Biochemist: The target is a FAS1-like dehydratase domain-containing protein, with this sequence: MIQNAIGQKSAPHSIDIEKGAIIKFAQAIEDDNPVYNDEQAARESRYGGLIAPPTFLRSVGVDRPEYPFDMPFTRLLDGGSDWEYFHPIRAGDRITAVAEIADINERTGRMGLMIITSIVVTYRNQFDQVAATQTSTSIRY

The starting minibinder is: LKDAIYAARDYGLDFDDVDEASEARLRNFRESLRELDRAWLDFLDAAEDEDEPDRSLKVRIYQAPADDDDDDGLVFVVEVI

Here is the predicted structure of the unmutated complex.
């Protein structure tokens, strides 16, 4: 029954990547590299313009797929995430994120019944290139 | 301090009560992110020397118990795989 959730996708969520958002994120993590902070210096760099730190995409957010059933558990454990970065995110990009339920299982252990969900988020730029992916695992109980 | 809390919230840290231990955990997390940022630039810089069409930087981010016996909390770990 719960395996019917596999393949469920979020609606696409598209955002324009603003240079100000990149700079604020870099300042929040205290990375002072000019390529993340100074548009003029970044334009003169080999990157040709301001780029985001790799973890910036985590701050952007993404819609989550809806479960096709009522989820009875409210407690959540973060099972971690695996990221792959293929291309830099640049100021002025339009990024579209789609999340998909890749796996969902019930397990019974010492803590009782748990639902373990793996979700893959794919981040595509305006050229239809995959800039990054995230695979995360959450445990509800 | 608020900007640091903003960045850390995206990785699931609880910010209801910020104290000294929470601030230290946020500092360590920010340092890990900065190390990743440098690895990312090294990865991009190396791309011109390698012609690999599926080349990617792989990173794992997860929570683990603190290494300090006096700290019962969880810390984020950032690993380049």
């Amino acid at each position: 029954m719960i395996q019917n959730a596999i393949g469920q996708k979020s609606a696409p969520h598209s955002i324009d990547i603003e240079k100000g958002a990149i700079i604020k994120f870099a300042q929040a993590i205290e990375d002072d590299n000019p390529v993340y902070n100074d548009e003029q210096a970044a334009r003169e760099s080999r990157y040709g313009g301001l780029i985001a730190p790799p973890t910036f995409l985590r701050s952007v957010g993404v819609d989550r797929p809806e479960y096709p059933f009522d989820m009875p558990f409210t407690r959540l454990l973060d099972g971690g995430s695996d990221w792959e970065y293929f291309h830099p995110i640049r100021a002025g990009d339009r990024i579209t994120a789609v999340a998909e339920i890749a796996d969902i299982n019930e397990r019974t252990g010492r803590m009782g019944l748990m639902i373990i969900t793996s979700i893959v988020v794919t981040y595509r730029n305006q050229f239809d290139q995959v800039a990054a992916t995230q695979t995360s695992t959450s445990i509800r109980y | 301090l608020k900007d640091a809390i903003y960045a850390a919230r995206d990785y699931g840290l609880d910010f209801d009560d910020v104290d000294e231990a929470s601030e230290a955990r946020l500092r360590n997390f920010r340092e890990s992110l900065r190390e990743l940022d440098r690895a990312w630039l090294d990865f991009l810089d190396a791309a011109e020397d390698e012609d690999e069409p599926d080349r990617s930087l792989k990173v794992r981010i997860y929570q683990a118990p603190a290494d300090d016996d006096d700290d019962d909390g969880l810390v984020f770990v950032v690993e380049v795989i």

Structural biologist: The structures and binding effects are all computed rather than measured, and could be mistaken.

Biochemist: Categorise A to E at position 4, R to Q at 34, K to H at 58 and V to I at 59: affinity-enhancing, reducing or neutral?

Structural biologist: Predicted affinity-reducing, so the parent sequence stays. In binder helix 2, Q34 gives up arginine's salt bridge to target E30 and hydrogen bond to the I29 backbone. On strand 1, H58 gains a hydrogen bond to target D82 and I59 packs against W83, but the whole binder shifts, obscuring the cause.

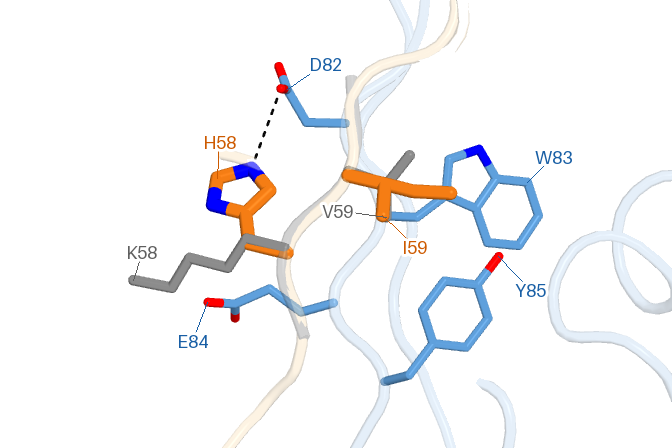
V to I at 59 and K to H at 58 beside target D82 to Y85, with old side chains gray, new ones orange and target residues blue. Here and below, any dashes link polar atoms that lie close in one sampled model; only those that persist from model to model count as bonds in the text.

Biochemist: True or false: R to Q at position 30 with I to M at 61 makes a weaker binder.

Structural biologist: False; predicted binding barely shifts, and neither is kept. Binder Q30 trades a salt bridge with target E30 for a hydrogen bond to the A28 backbone. M61, like isoleucine, pairs with target S81 and rests against W83.

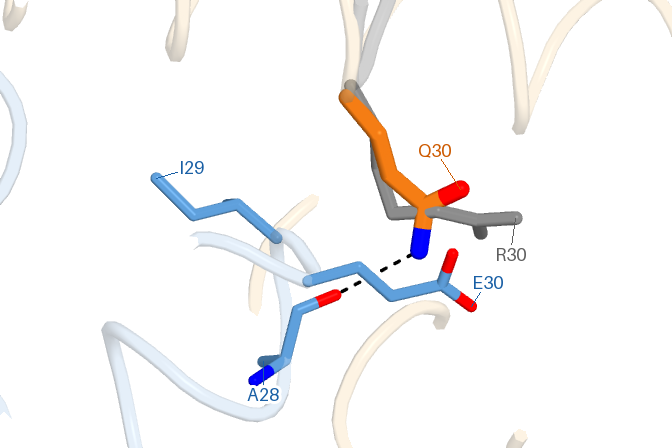
R to Q at 30 beside target A28, I29 and E30.

Biochemist: True or false: with L to F at position 33 and R to E at 60, it binds less tightly than the parent sequence.

Structural biologist: True, in the model, so both are dropped. Binder F33 keeps target T55 but loses I29. E60 replaces a salt bridge to target D82 with like charges, a plausible penalty.

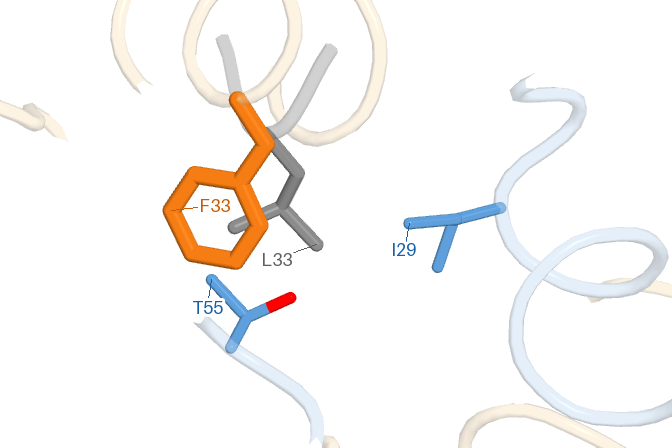
L to F at 33 beside target I29 and T55.

Biochemist: What do Y to H at position 6 and S to E at 56 do to affinity?

Structural biologist: They lower it sharply in the prediction and are discarded. Binder position 6 makes no steady contact either way. The loop serine hydrogen-bonds to target E84, so losing that bond and putting acid beside acid is the likelier cause.

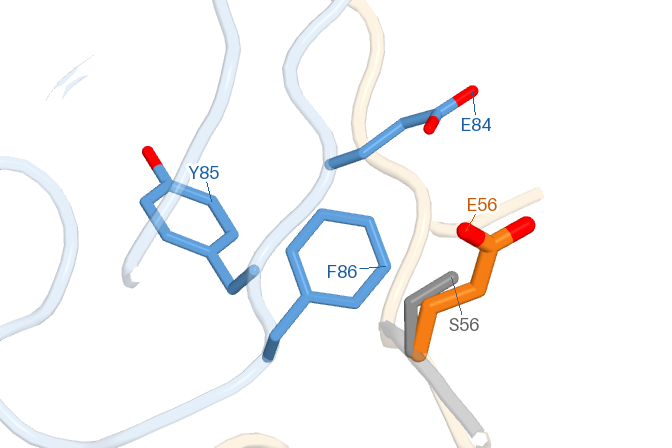
S to E at 56 beside target E84, Y85 and F86.

Biochemist: Does binding get worse or better with D to N at position 10, L to F at 44, D to Q at 45 and F to M at 76?

Structural biologist: Much worse, the model suggests, so none stays. Binder F44 leaves target Y47 for F86 and H87, while Q45 loses the salt bridge to R46 and hydrogen bond to Y47. N10 adds a backbone hydrogen bond with target R58, and position 76 remains off the interface.

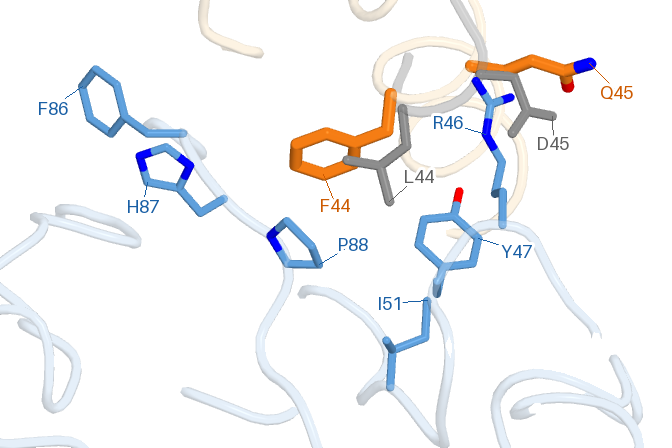
L to F at 44 and D to Q at 45 near target R46, Y47 and F86 to P88.

Biochemist: Do Y to A at position 6, Y to D at 11, R to K at 30 and L to Y at 41 undermine the parent sequence?

Structural biologist: Yes, severely by prediction, and they are dropped. Binder K30 preserves the salt bridge to target E30, but D11 loses R58, and Y41 abandons leucine's packing against V35, Y36 and Y47. Lost packing may explain it.

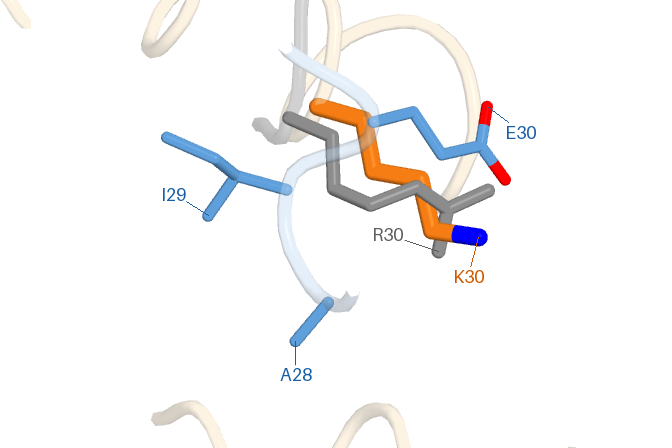
R to K at 30 beside target A28, I29 and E30.

Biochemist: Categorise R to K at position 30 with L to I at 41.

Structural biologist: Predicted affinity-neutral; the parent sequence stands. Binder K30 still pairs with target E30, and I41 loses V35 but holds Y36 and Y47. Lysine alone therefore seems unlikely to explain the previous round.

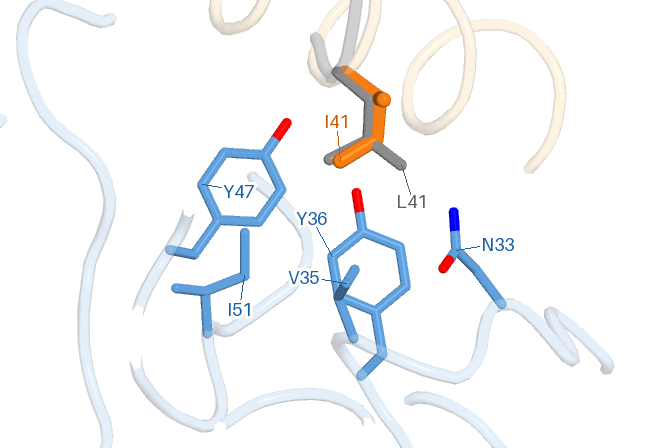
L to I at 41 near target V35, Y36 and Y47.

Biochemist: True or false: D to Q at position 10, L to F at 33, V to I at 59 and F to V at 76 weaken binding.

Structural biologist: True, it is predicted to weaken, so none is kept. Binder F33 retains target I29 and T55, and I59 adds W83. However, Q10 trades packing on target R58 for a backbone hydrogen bond, and the unchanged binder R34 loses its links to I29 and E30, which may outweigh the gains.

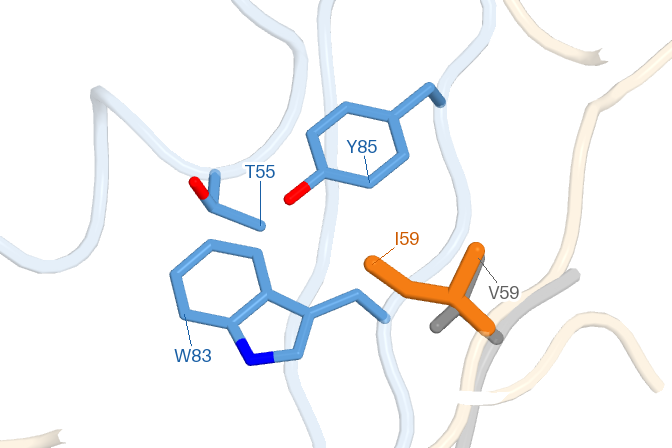
V to I at 59 near target T55, W83 and Y85.

Biochemist: True or false: D to E at position 3, R to F at 30, L to F at 41 and D to L at 45 give looser binding.

Structural biologist: False; computed binding is roughly equal, and the parent sequence stays. Binder F30 and L45 forfeit salt bridges to target E30 and R46, while F41 keeps leucine's partners and adds N33. Either those bridges are dispensable or the extra packing compensates.

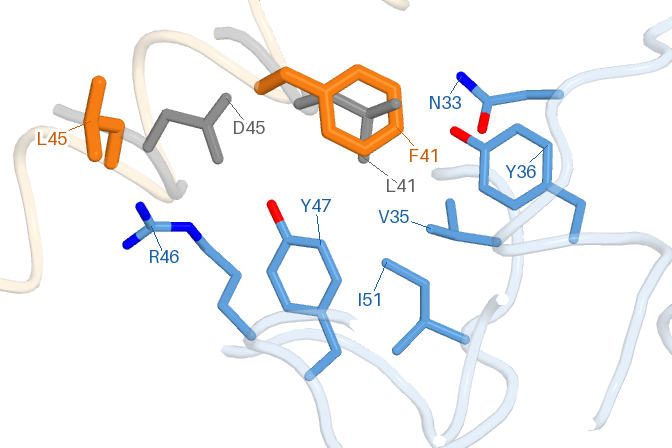
L to F at 41 and D to L at 45 near target N33, V35, Y36, R46 and Y47.

Biochemist: What do D to E at position 37 and S to Q at 56 do to affinity?

Structural biologist: Predicted affinity falls steeply, so both go. Binder E37 gains a hydrogen bond to target N33 but loses P53 and still sits near the acidic D31. Q56 loses the bond to target E84, as glutamate did, suggesting that serine's small hydroxyl matters.

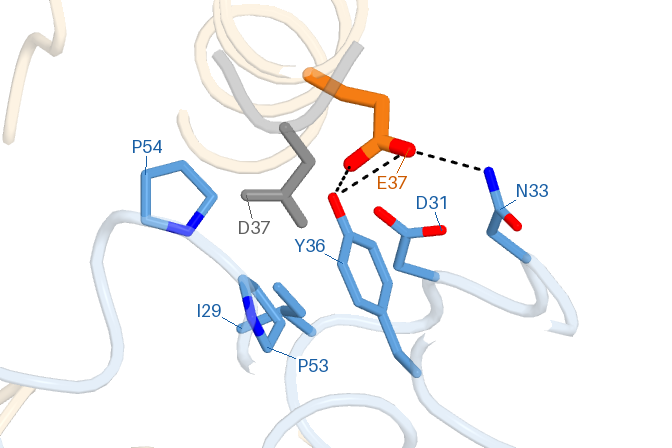
D to E at 37 near target D31, N33, Y36 and P53.

Biochemist: Is binding worse or better with D to I at position 10, R to Q at 30, D to N at 37 and E to D at 52?

Structural biologist: Better, by prediction, and this becomes the parent sequence. Binder I10 extends from target R58 to F25 and S59. N37 removes the like charge beside target D31 and hydrogen-bonds to both D31 and T55. Q30 again bonds to the target's A28 backbone, and D52 makes no steady contact. I10 and N37 look most helpful, though neither is isolated.

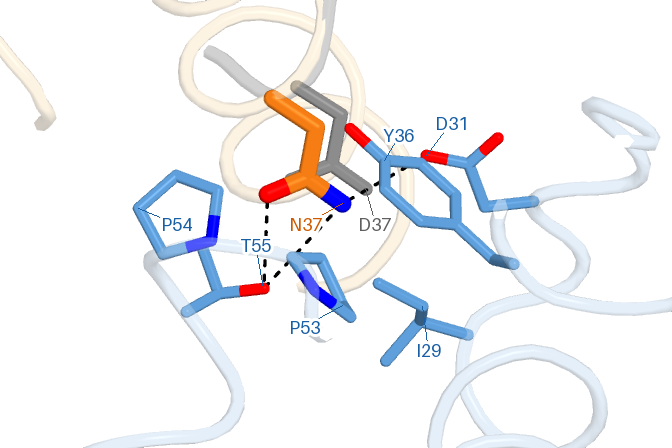
D to N at 37 near target D31, Y36, P53, P54 and T55.

Biochemist: Do K to E at position 58 and V to L at 59 undermine that parent sequence?

Structural biologist: Yes, heavily in the model, and both are rejected. Binder L59 keeps valine's contacts with target W83 and Y85. E58 puts a negative charge where lysine lay against target E84, so repulsion is the likelier explanation.

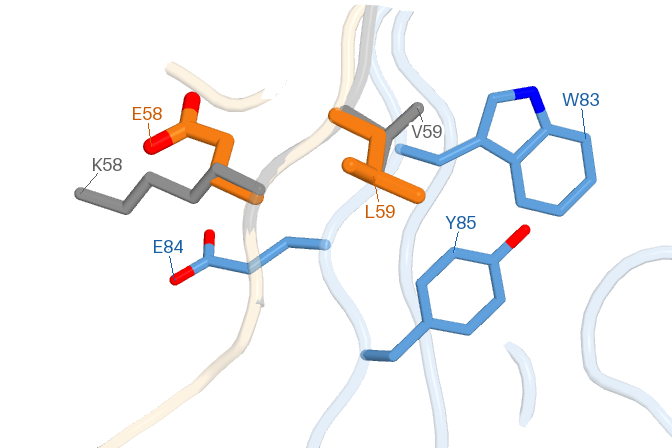
V to L at 59 and K to E at 58 beside target W83, E84 and Y85.

Biochemist: Categorise I to L at position 10, R to N at 34, F to L at 43 and D to Y at 45.

Structural biologist: Strongly affinity-reducing, as predicted here, so none stays. Binder L10 loses packing on target R58, N34 loses D31, L43 no longer grazes Y85, and Y45 cannot form the salt bridge to R46. These losses may add up.

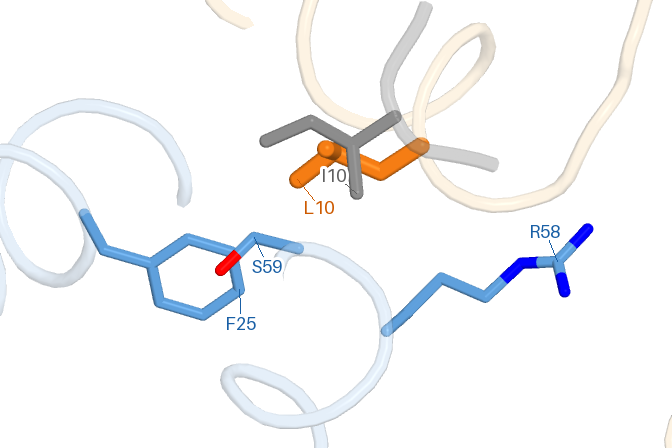
I to L at 10 beside target F25, R58 and S59.

Biochemist: True or false: R to Y at position 27 with L to V at 33 makes a weaker binder.

Structural biologist: True in the prediction, so both go. Binder position 27 has no steady contact either way, and V33 still touches target I29 and T55. The contacts offer no clear explanation.

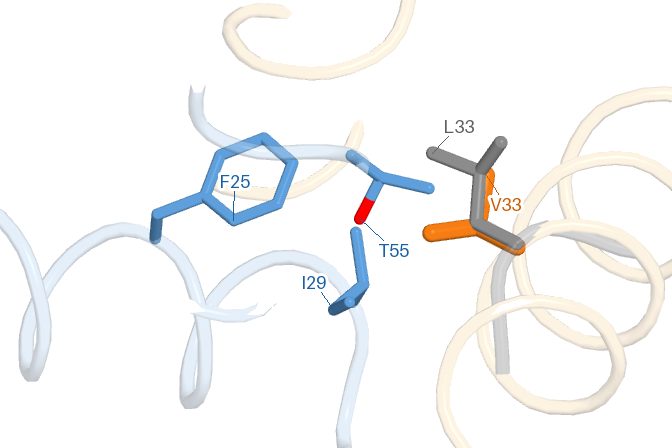
L to V at 33 near target F25, I29 and T55.

Biochemist: True or false: L to Y at position 33 with E to W at 48 binds less tightly.

Structural biologist: True, it is modelled as looser and is dropped. Binder Y33 adds target F25 and a hydrogen bond to R58, but helix 1 loses contacts with K24, A28 and R58, perhaps through crowding. W48 swaps a salt bridge with target R46 for packing on R46 and Y47.

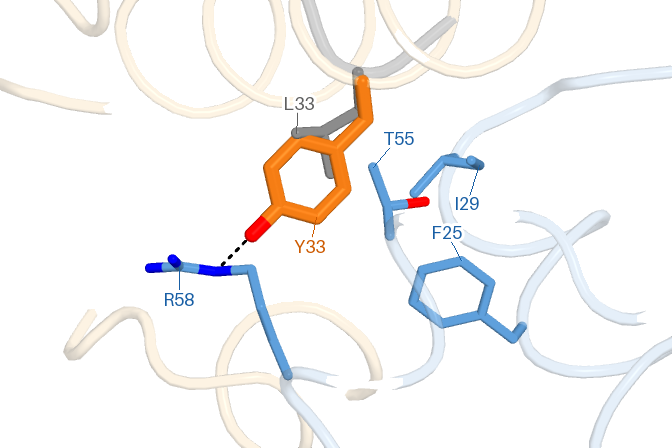
L to Y at 33 beside target F25, I29, T55 and R58.

Biochemist: What do I to L at position 10, L to Y at 33, L to M at 44 and L to I at 57 do to affinity?

Structural biologist: They lower the predicted affinity and are not kept. Binder M44 and I57 preserve their contacts and add a little. Y33 again reaches target F25 and R58, while L10 loses all steady contact, consistent with tyrosine displacing helix 1.

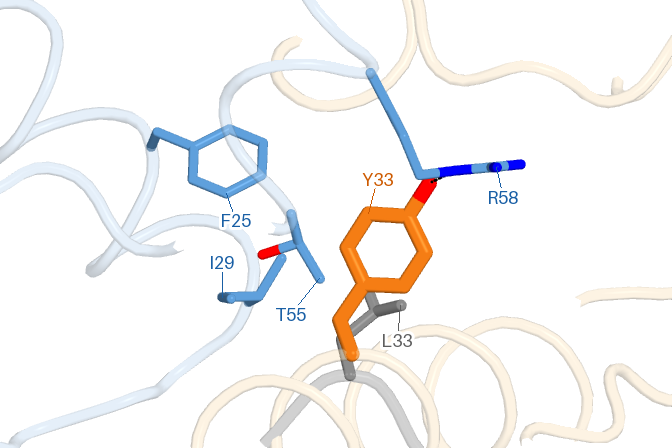
L to Y at 33 near target F25, I29, T55 and R58.

Biochemist: Is binding worse or better with E to L at position 23 and I to M at 61?

Structural biologist: Better, the model suggests, and both are kept. Binder L23 has no steady contact, and M61 retains target S81 and W83, so the direct contacts don't explain it. Elsewhere, binder A7 gains target A28 and L41 regains V35. M61 appeared in a neutral round earlier, so credit is uncertain.

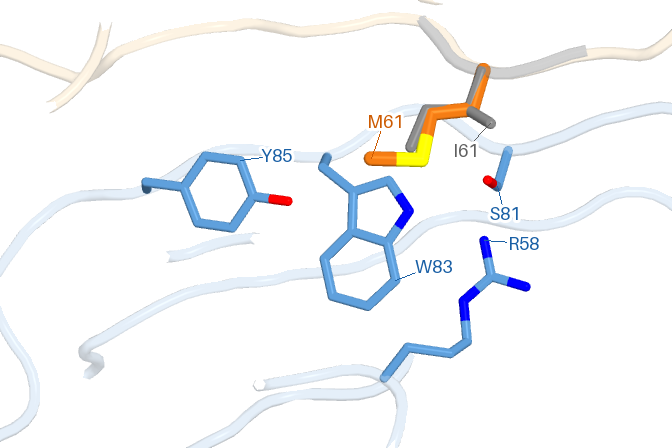
I to M at 61 near target R58, S81, W83 and Y85.

Biochemist: Which design comes out best, and what does this target want?

Structural biologist: The best, predicted to bind far better than the start, carries I10, L23, Q30, N37, D52 and M61: LKDAIYAARIYGLDFDDVDEASLARLRNFQESLRELNRAWLDFLDAAEDEDDPDRSLKVRMYQAPADDDDDDGLVFVVEVI

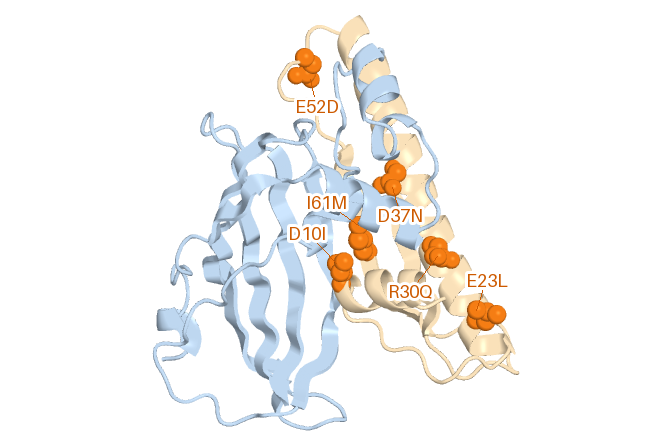
The final complex, target pale blue and binder pale orange, with side chains that differ from the start as orange spheres.

The predictions favor a binder strand whose backbone at 57, 59 and 61 pairs with target Y85, W83 and S81. Along it they favor binder S56, K58 and R60 facing target D82 and E84, and disfavor acids at those positions.

In the binder's helices, they favor isoleucine at 10 and tyrosine at 11 against target F25 and R58, leucine at 33 against I29 and T55, arginine at 34 by I29 and E30, and neutral asparagine at 37 beside D31. Binder W40 and L44 cover target P88, with D45 facing R46. Binder position 30 tolerates varied side chains, and 41 accepts several nonpolar ones. Aromatics or valine at 33 are best avoided, though they only appear alongside other substitutions.